# Designing a minibinder for a DUF4292 domain-containing protein

The target is a DUF4292 domain-containing protein from a Flavobacteriales bacterium.

Target sequence: MNPTIHFLRSCRTWAAMSLVLLASGCLTIEENYTFKKDGSGTMEYVVDLSQMAEMMKSFGDGKDKGELMESGSGEKVAQLKHVDGVKKVKLKREKDGYVERISFAFADVAALNRALNVLMPDSTGVEQTFFTWEGATLVRTNNRYAEAMGKEMAGTDSTAADMAEVLKSMHYKYSFKFAKDISGAKLADGVTREDQGARELHLATDWSVIMKDPKALDLRITLGE

Starting binder: SREKRKEKLEELKEKARKLLEEVDKLEKKSKDDDDKDFLKFIKIMLIPIIVIAIFIMFQFGLG

Structure prediction before any mutation:
Amino acid sequence: MNPTIHFLRSCRTWAAMSLVLLASGCLTIEENYTFKKDGSGTMEYVVDLSQMAEMMKSFGDGKDKGELMESGSGEKVAQLKHVDGVKKVKLKREKDGYVERISFAFADVAALNRALNVLMPDSTGVEQTFFTWEGATLVRTNNRYAEAMGKEMAGTDSTAADMAEVLKSMHYKYSFKFAKDISGAKLADGVTREDQGARELHLATDWSVIMKDPKALDLRITLGE
Amino acid sequence: SREKRKEKLEELKEKARKLLEEVDKLEKKSKDDDDKDFLKFIKIMLIPIIVIAIFIMFQFGLG
Repeated sequence: MNPTIHFLRSCRTWAAMSLVLLASGCLTIEENYTFKKDGSGTMEYVVDLSQMAEMMKSFGDGKDKGELMESGSGEKVAQLKHVDGVKKVKLKREKDGYVERISFAFADVAALNRALNVLMPDSTGVEQTFFTWEGATLVRTNNRYAEAMGKEMAGTDSTAADMAEVLKSMHYKYSFKFAKDISGAKLADGVTREDQGARELHLATDWSVIMKDPKALDLRITLGE
Repeated sequence: SREKRKEKLEELKEKARKLLEEVDKLEKKSKDDDDKDFLKFIKIMLIPIIVIAIFIMFQFGLG
């Protein structure tokens, strides 16, 4: 008899919890953008680990869990406060720190791009353009996650299918609100529209798409008169 | 400190990776279908821990 297998069989509750966590989305990232008529706006960046919090408390040694889940958000907030055209920078921690929200106002899309280079750095240090206006069309062209994290997230050959399944449950949501009606949108492959209105668009994808495709976050949103 | 958090995250990642490898070996050695199914569930539970550790290390400047 294998003592390791015998010991692990007492964890049938864990199997049920895993299925619930996968169904509920164990990690959610949100990017929420609002664009005003004058080209200014606000952005909110949310990391929600609350669905995994109870599982992480059980796996770790308990007293270090809060420290492990803390991010470098304080340093990013401090950097954002020095970015030209960025104001009202806030960090809010909820649910014992398992939900973190960074928000700010930006004066124009150039300021938004500077802020995004702080929030989503890469190893090259080269500043990238995330958003541009092409007339009445908002264009996004950058996905830093594929380059920065893709190889670390691939897993081993023996667990590749299981890894892909978990990555599909890790949600990435992004939304846009405008001061004018939306007349059209062109979205990347694998992106779902979850909710929409005349002036707002709510999009979802997952990390199995984001990690593999440098164009996974590409979009074009055209505004009407 | 930031360096201590990075070390703790790497340690958690490696602990989970090693346990995942052990469970995978036990699954392959097992001849009982019920044991294999149970061990596969344990693998599925360990993978999110690895992914989230990697995400925090890179997304928030700890990598």

Every structure and change in binding here is a computed prediction, not a measurement.

## Candidate 1

Problem: With P to R at position 48, is the binder predicted to be stronger or weaker than the start?

Solution: Stronger, making it the incumbent. Arginine keeps proline's contacts with target M52 and V166 and also reaches C26, while binder I44 gains packing. Longer reach or removing proline from a helix may explain the gain.

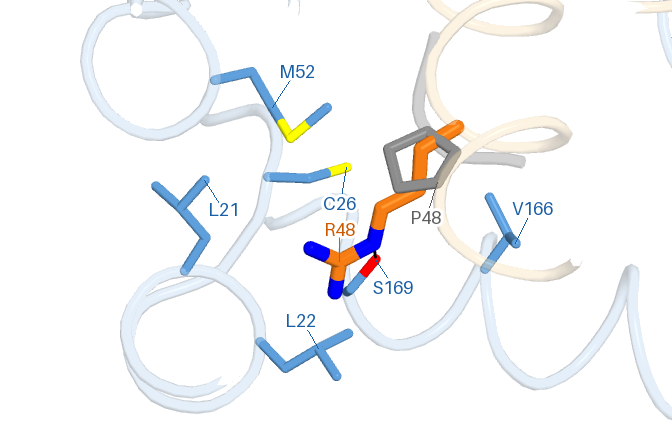
P to R at position 48 (old side chain gray, new orange), with target C26, M52 and V166 in blue. Each close-up shows one of several predicted models, with close polar atoms joined by dashes; the discussion ignores those that don't recur across predictions.

## Candidate 2

Problem: Consider I to M at position 42 and V to F at position 51. Do they raise, lower or preserve predicted binding?

Solution: They raise it, and both are kept. Methionine meets target L8 and W14, where isoleucine had no lasting partner. Phenylalanine lies against target M153, L167 and M170. Either mutation could improve hydrophobic packing.

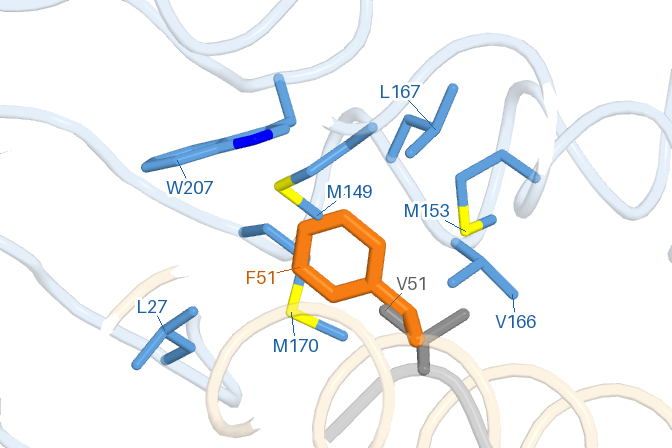
V to F at position 51, with target M153, L167 and M170.

## Candidate 3

Problem: Would you expect E to K at position 21 and I to T at position 54 to loosen the binder's hold?

Solution: No, the predicted hold tightens, and both carry forward. Lysine grazes target D157, perhaps offering a more compatible charge. Threonine keeps target M149 and E152 but loses M153. These contacts do not clearly explain the gain.

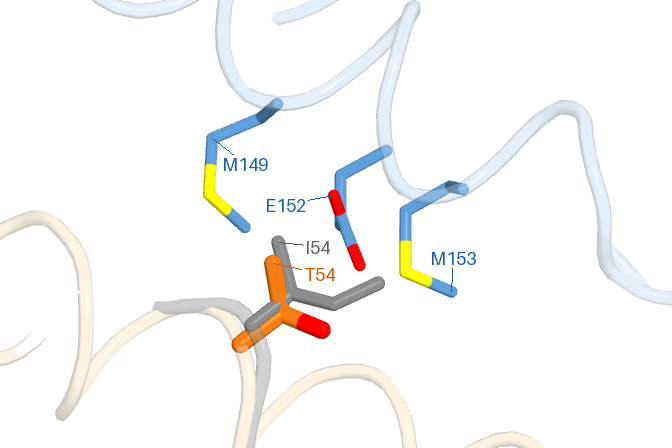
I to T at position 54, with target M149, E152 and M153.

## Candidate 4

Problem: Do L to E at position 46 and I to D at position 50 make a stronger or weaker predicted binder than the incumbent?

Solution: Far weaker. Position 46 loses target W14 and F59, and position 50 trades packing against target M153 for a hydrogen bond to T156. Carboxylates probably suit these oily surfaces poorly.

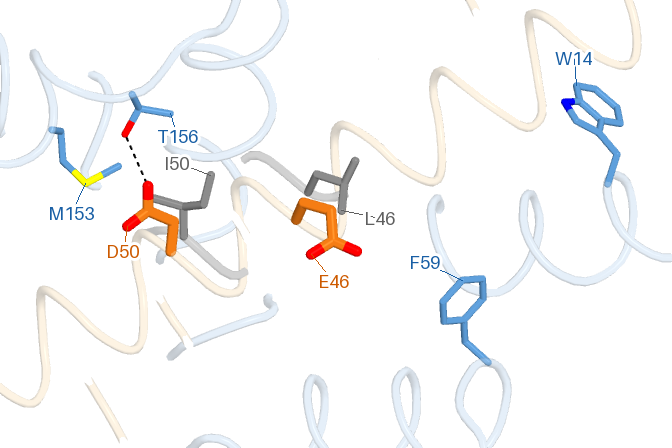
L to E at position 46 and I to D at position 50, with target W14, F59, M153 and T156.

## Candidate 5

Problem: Take L to Y at position 26 and I to H at position 49. Does modelled binding rise, fall or hold?

Solution: It falls. Tyrosine loses leucine's faint contacts, histidine loses target M56, and binder K15 and A16 leave target F59. The more polar histidine may fit badly among methionines, though its effect is not isolated.

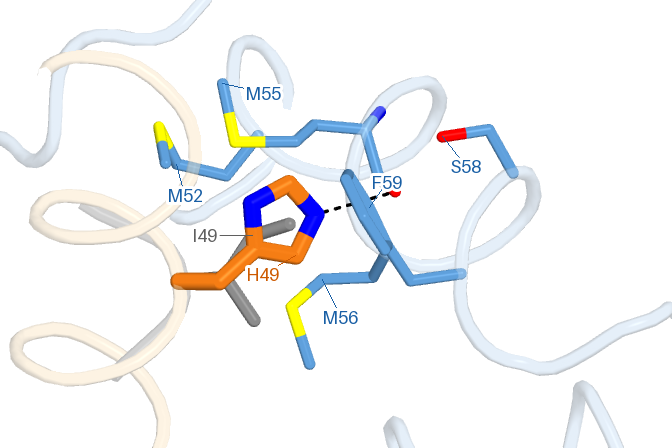
I to H at position 49, with target M55, M56 and F59.

## Candidate 6

Problem: Should L to S at position 39 and L to H at position 46 loosen the predicted hold?

Solution: Yes, greatly. The leucines cover target I5, W14 and F59 in the incumbent. The candidate cannot be placed reliably on the target, so lost hydrophobic packing is only a plausible explanation.

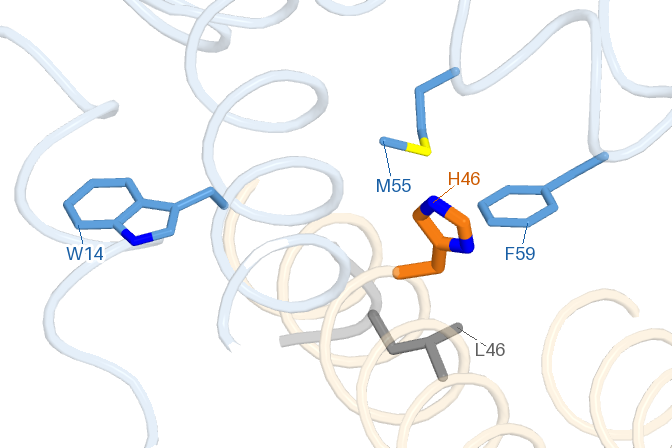
L to H at position 46, with target W14, M55 and F59.

## Candidate 7

Problem: Is predicted binding stronger or weaker with A to E at position 16?

Solution: Weaker. Alanine rests against target F59, whereas glutamate forms a salt bridge with target K65 but approaches the negative D61. Binder L12 and K15 also lose F59. Repulsion and lost packing seem to outweigh the new bridge.

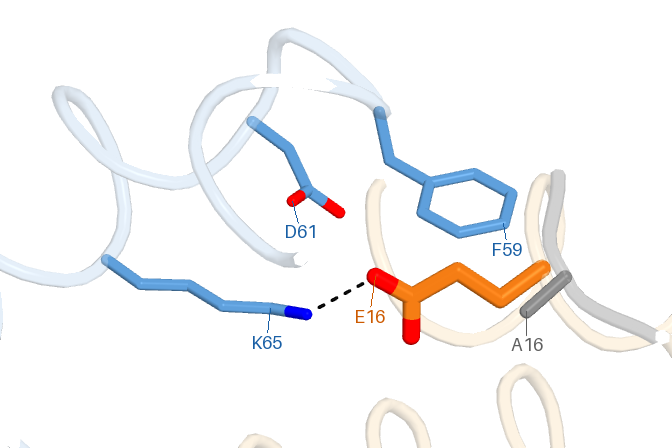
A to E at position 16, with target F59, D61 and K65.

## Candidate 8

Problem: Consider M to R at position 42 and I to M at position 52. Do they raise, lower or preserve computed binding?

Solution: They lower it. Arginine keeps target W14 but loses L8, and the new methionine loses target M170. Either the added charge or the altered shape could be responsible.

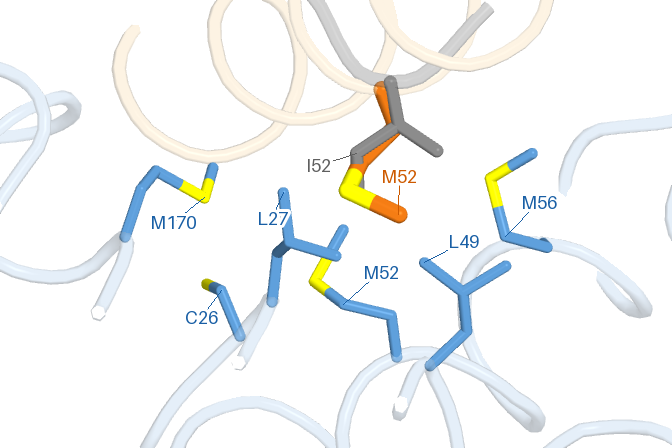
I to M at binder position 52, with target L49, M52, M56 and M170.

## Candidate 9

Problem: Would you expect R to A at position 5 and F to I at position 41 to loosen the hold?

Solution: No, the predicted hold is about unchanged, and the incumbent stays. Alanine gives up a salt bridge to target E75, while position 41 shifts from target S18 to L21. Neither original side chain appears essential.

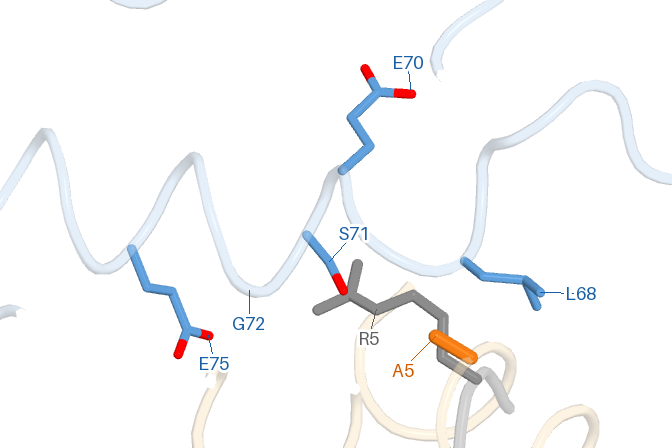
R to A at position 5, with target L68, S71 and E75.

## Candidate 10

Problem: With L to I at position 12 and F to I at position 51, is modelled binding stronger or weaker?

Solution: Much weaker. Position 12 slips from target F59 to G60. The incumbent's F51 reaches target L27, M149, L167 and W207, which isoleucine exchanges for M163 and V166. The ring probably fills this pocket better, although both mutations may contribute.

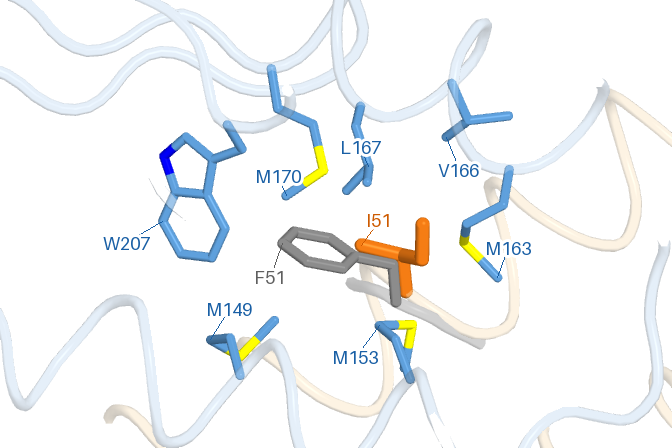
F to I at position 51, with target M149, M153, L167 and W207.

## Candidate 11

Problem: Take R to E at position 17 and L to E at position 46. Does predicted binding rise, fall or hold?

Solution: It falls. Position 17 loses its hydrogen bond to the backbone of target E152. Glutamate at 46 loses target W14 and only brushes F59, again suggesting a site that prefers nonpolar side chains.

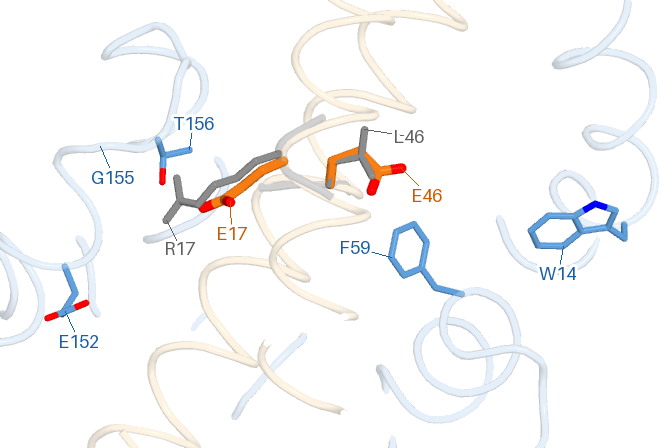
R to E at position 17 and L to E at position 46, with target W14, F59 and E152.

## Candidate 12

Problem: Should A to I at position 53 and F to A at position 58 loosen the computed hold?

Solution: No, it stays similar, and neither is kept. Removing the ring sacrifices packing against target A148 and E152, while isoleucine skims target M56. The ring may be dispensable, or the mutations may offset each other.

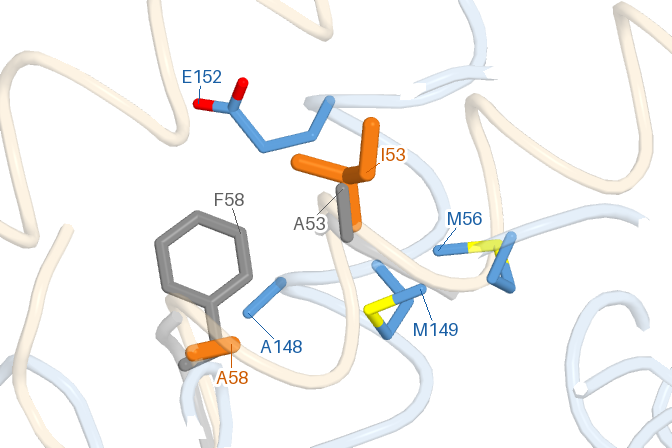
A to I at position 53 and F to A at position 58, with target M56, A148, M149 and E152.

## Candidate 13

Problem: Does K to L at position 40 give a stronger or weaker predicted binder?

Solution: Weaker. Lysine forms salt bridges with target D162 and E165, whereas leucine hardly reaches D162. This lone mutation suggests that positive charge matters beside the acidic patch.

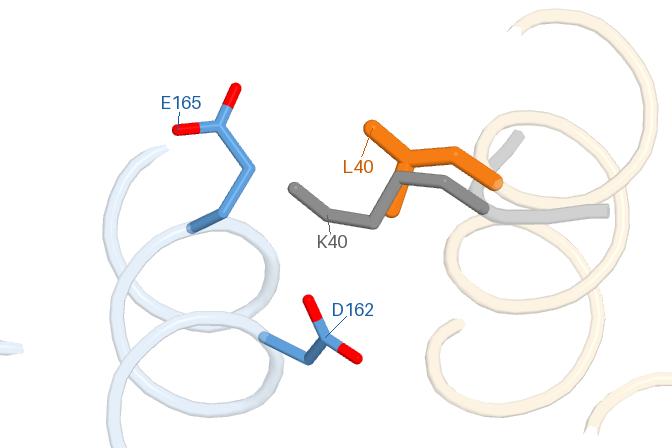
K to L at position 40, with target D162 and E165.

## Candidate 14

Problem: Consider L to Q at position 46. Does it raise, lower or preserve predicted binding?

Solution: It lowers it. Glutamine loses target W14 and scarcely meets F59, which binder L12 and K15 also release. Even an uncharged polar group seems unsuited to these aromatic neighbors.

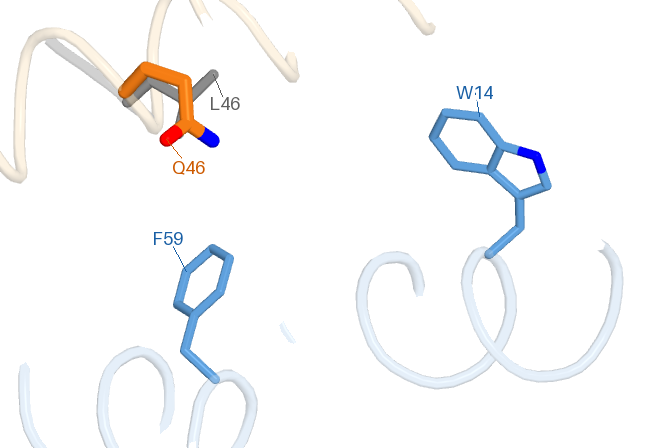
L to Q at position 46, with target W14 and F59.

## Candidate 15

Problem: Would you expect K to R at position 40 and F to L at position 55 to loosen the hold?

Solution: No, the modelled hold is comparable, and the incumbent remains. Arginine preserves the bridges to target D162 and E165, and leucine still meets target L27, I29, M149 and W207. Conserving each site's chemistry apparently suffices.

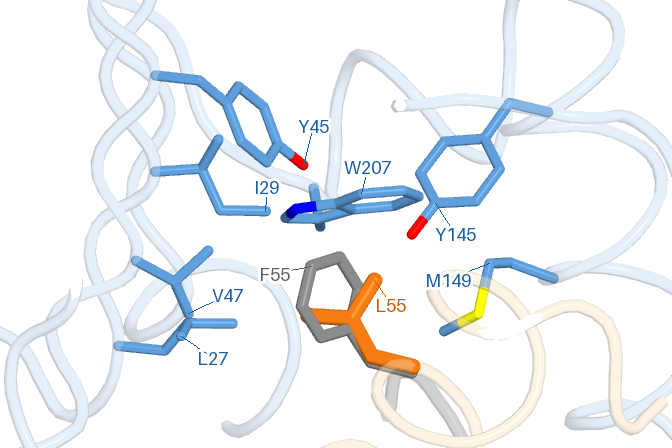
F to L at position 55, with target L27, I29, M149 and W207.

## Candidate 16

Problem: With D to F at position 34 and K to L at position 43, is predicted binding stronger or weaker?

Solution: Far weaker. Position 34 loses a backbone hydrogen bond to target R9, and position 43 its salt bridge to target D162. Both replacements make only glancing contact, probably too little to compensate.

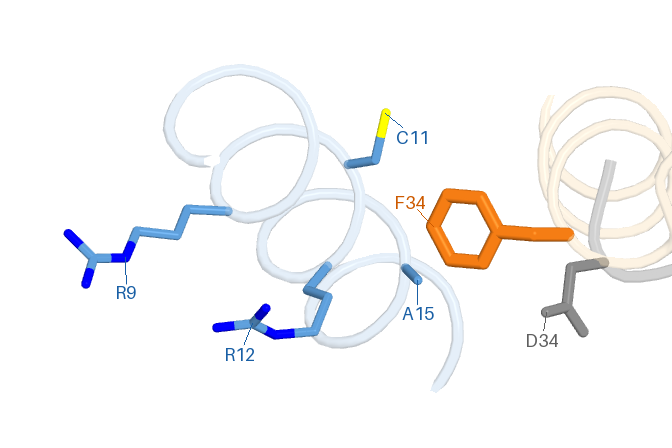
D to F at position 34, with target R9 and R12.

## Candidate 17

Problem: Take F to V at position 58 and G to L at position 63. Does computed binding rise, fall or hold?

Solution: It rises, and both are kept. Valine retains target A148 and M149 but releases E152, which leucine now covers from a previously idle position. The new packing may help, though neither mutation is tested alone.

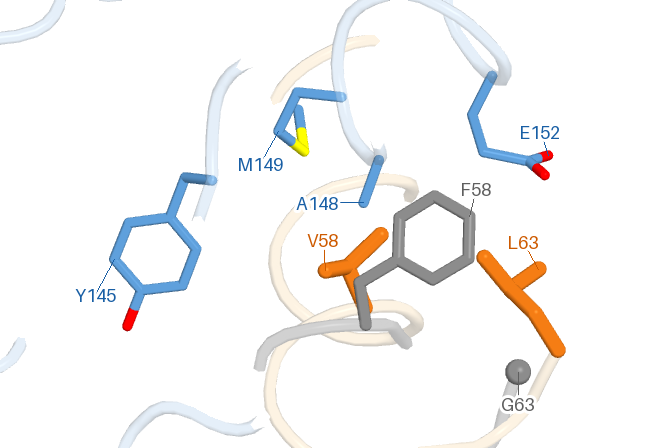
F to V at position 58 and G to L at position 63, with target A148, M149 and E152.

## What the predictions favor

Candidate 17 is the best overall, predicted to bind far better than the start. It also carries the mutations of candidates 1, 2 and 3.

Final binder: SREKRKEKLEELKEKARKLLKEVDKLEKKSKDDDDKDFLKFMKIMLIRIIFIATFIMVQFGLL

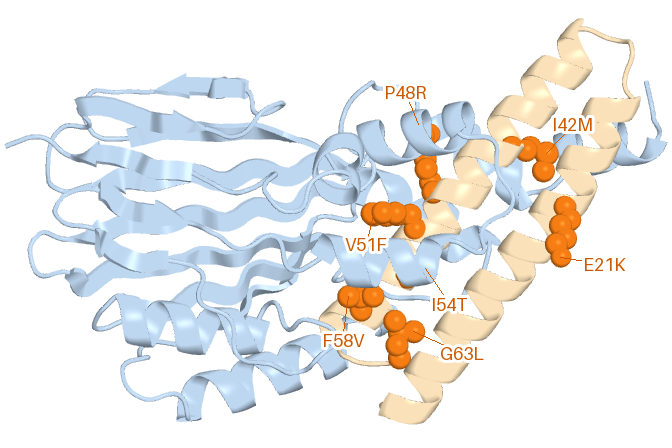
The final complex, with the target pale blue, the binder pale orange and side chains that differ from the start as orange spheres.

The predictions favor a hydrophobic face on the binder's second helix. Binder M42, L46, I49 and I52 cover the target surface around W14, M56 and F59, with L12 and a small A16 joining from the first helix. The pocket around target W207 appears to prefer an aromatic ring at binder position 51, while accepting phenylalanine or leucine at 55. Position 58 can be smaller.

Around that core, the models favor arginine over proline at binder position 48, and positive charges at 40 and probably 43, facing the target's acidic patch at D162. They disfavor polar or charged replacements at 16 and 46, and trading those lysine salt bridges for hydrophobic side chains that find little to touch.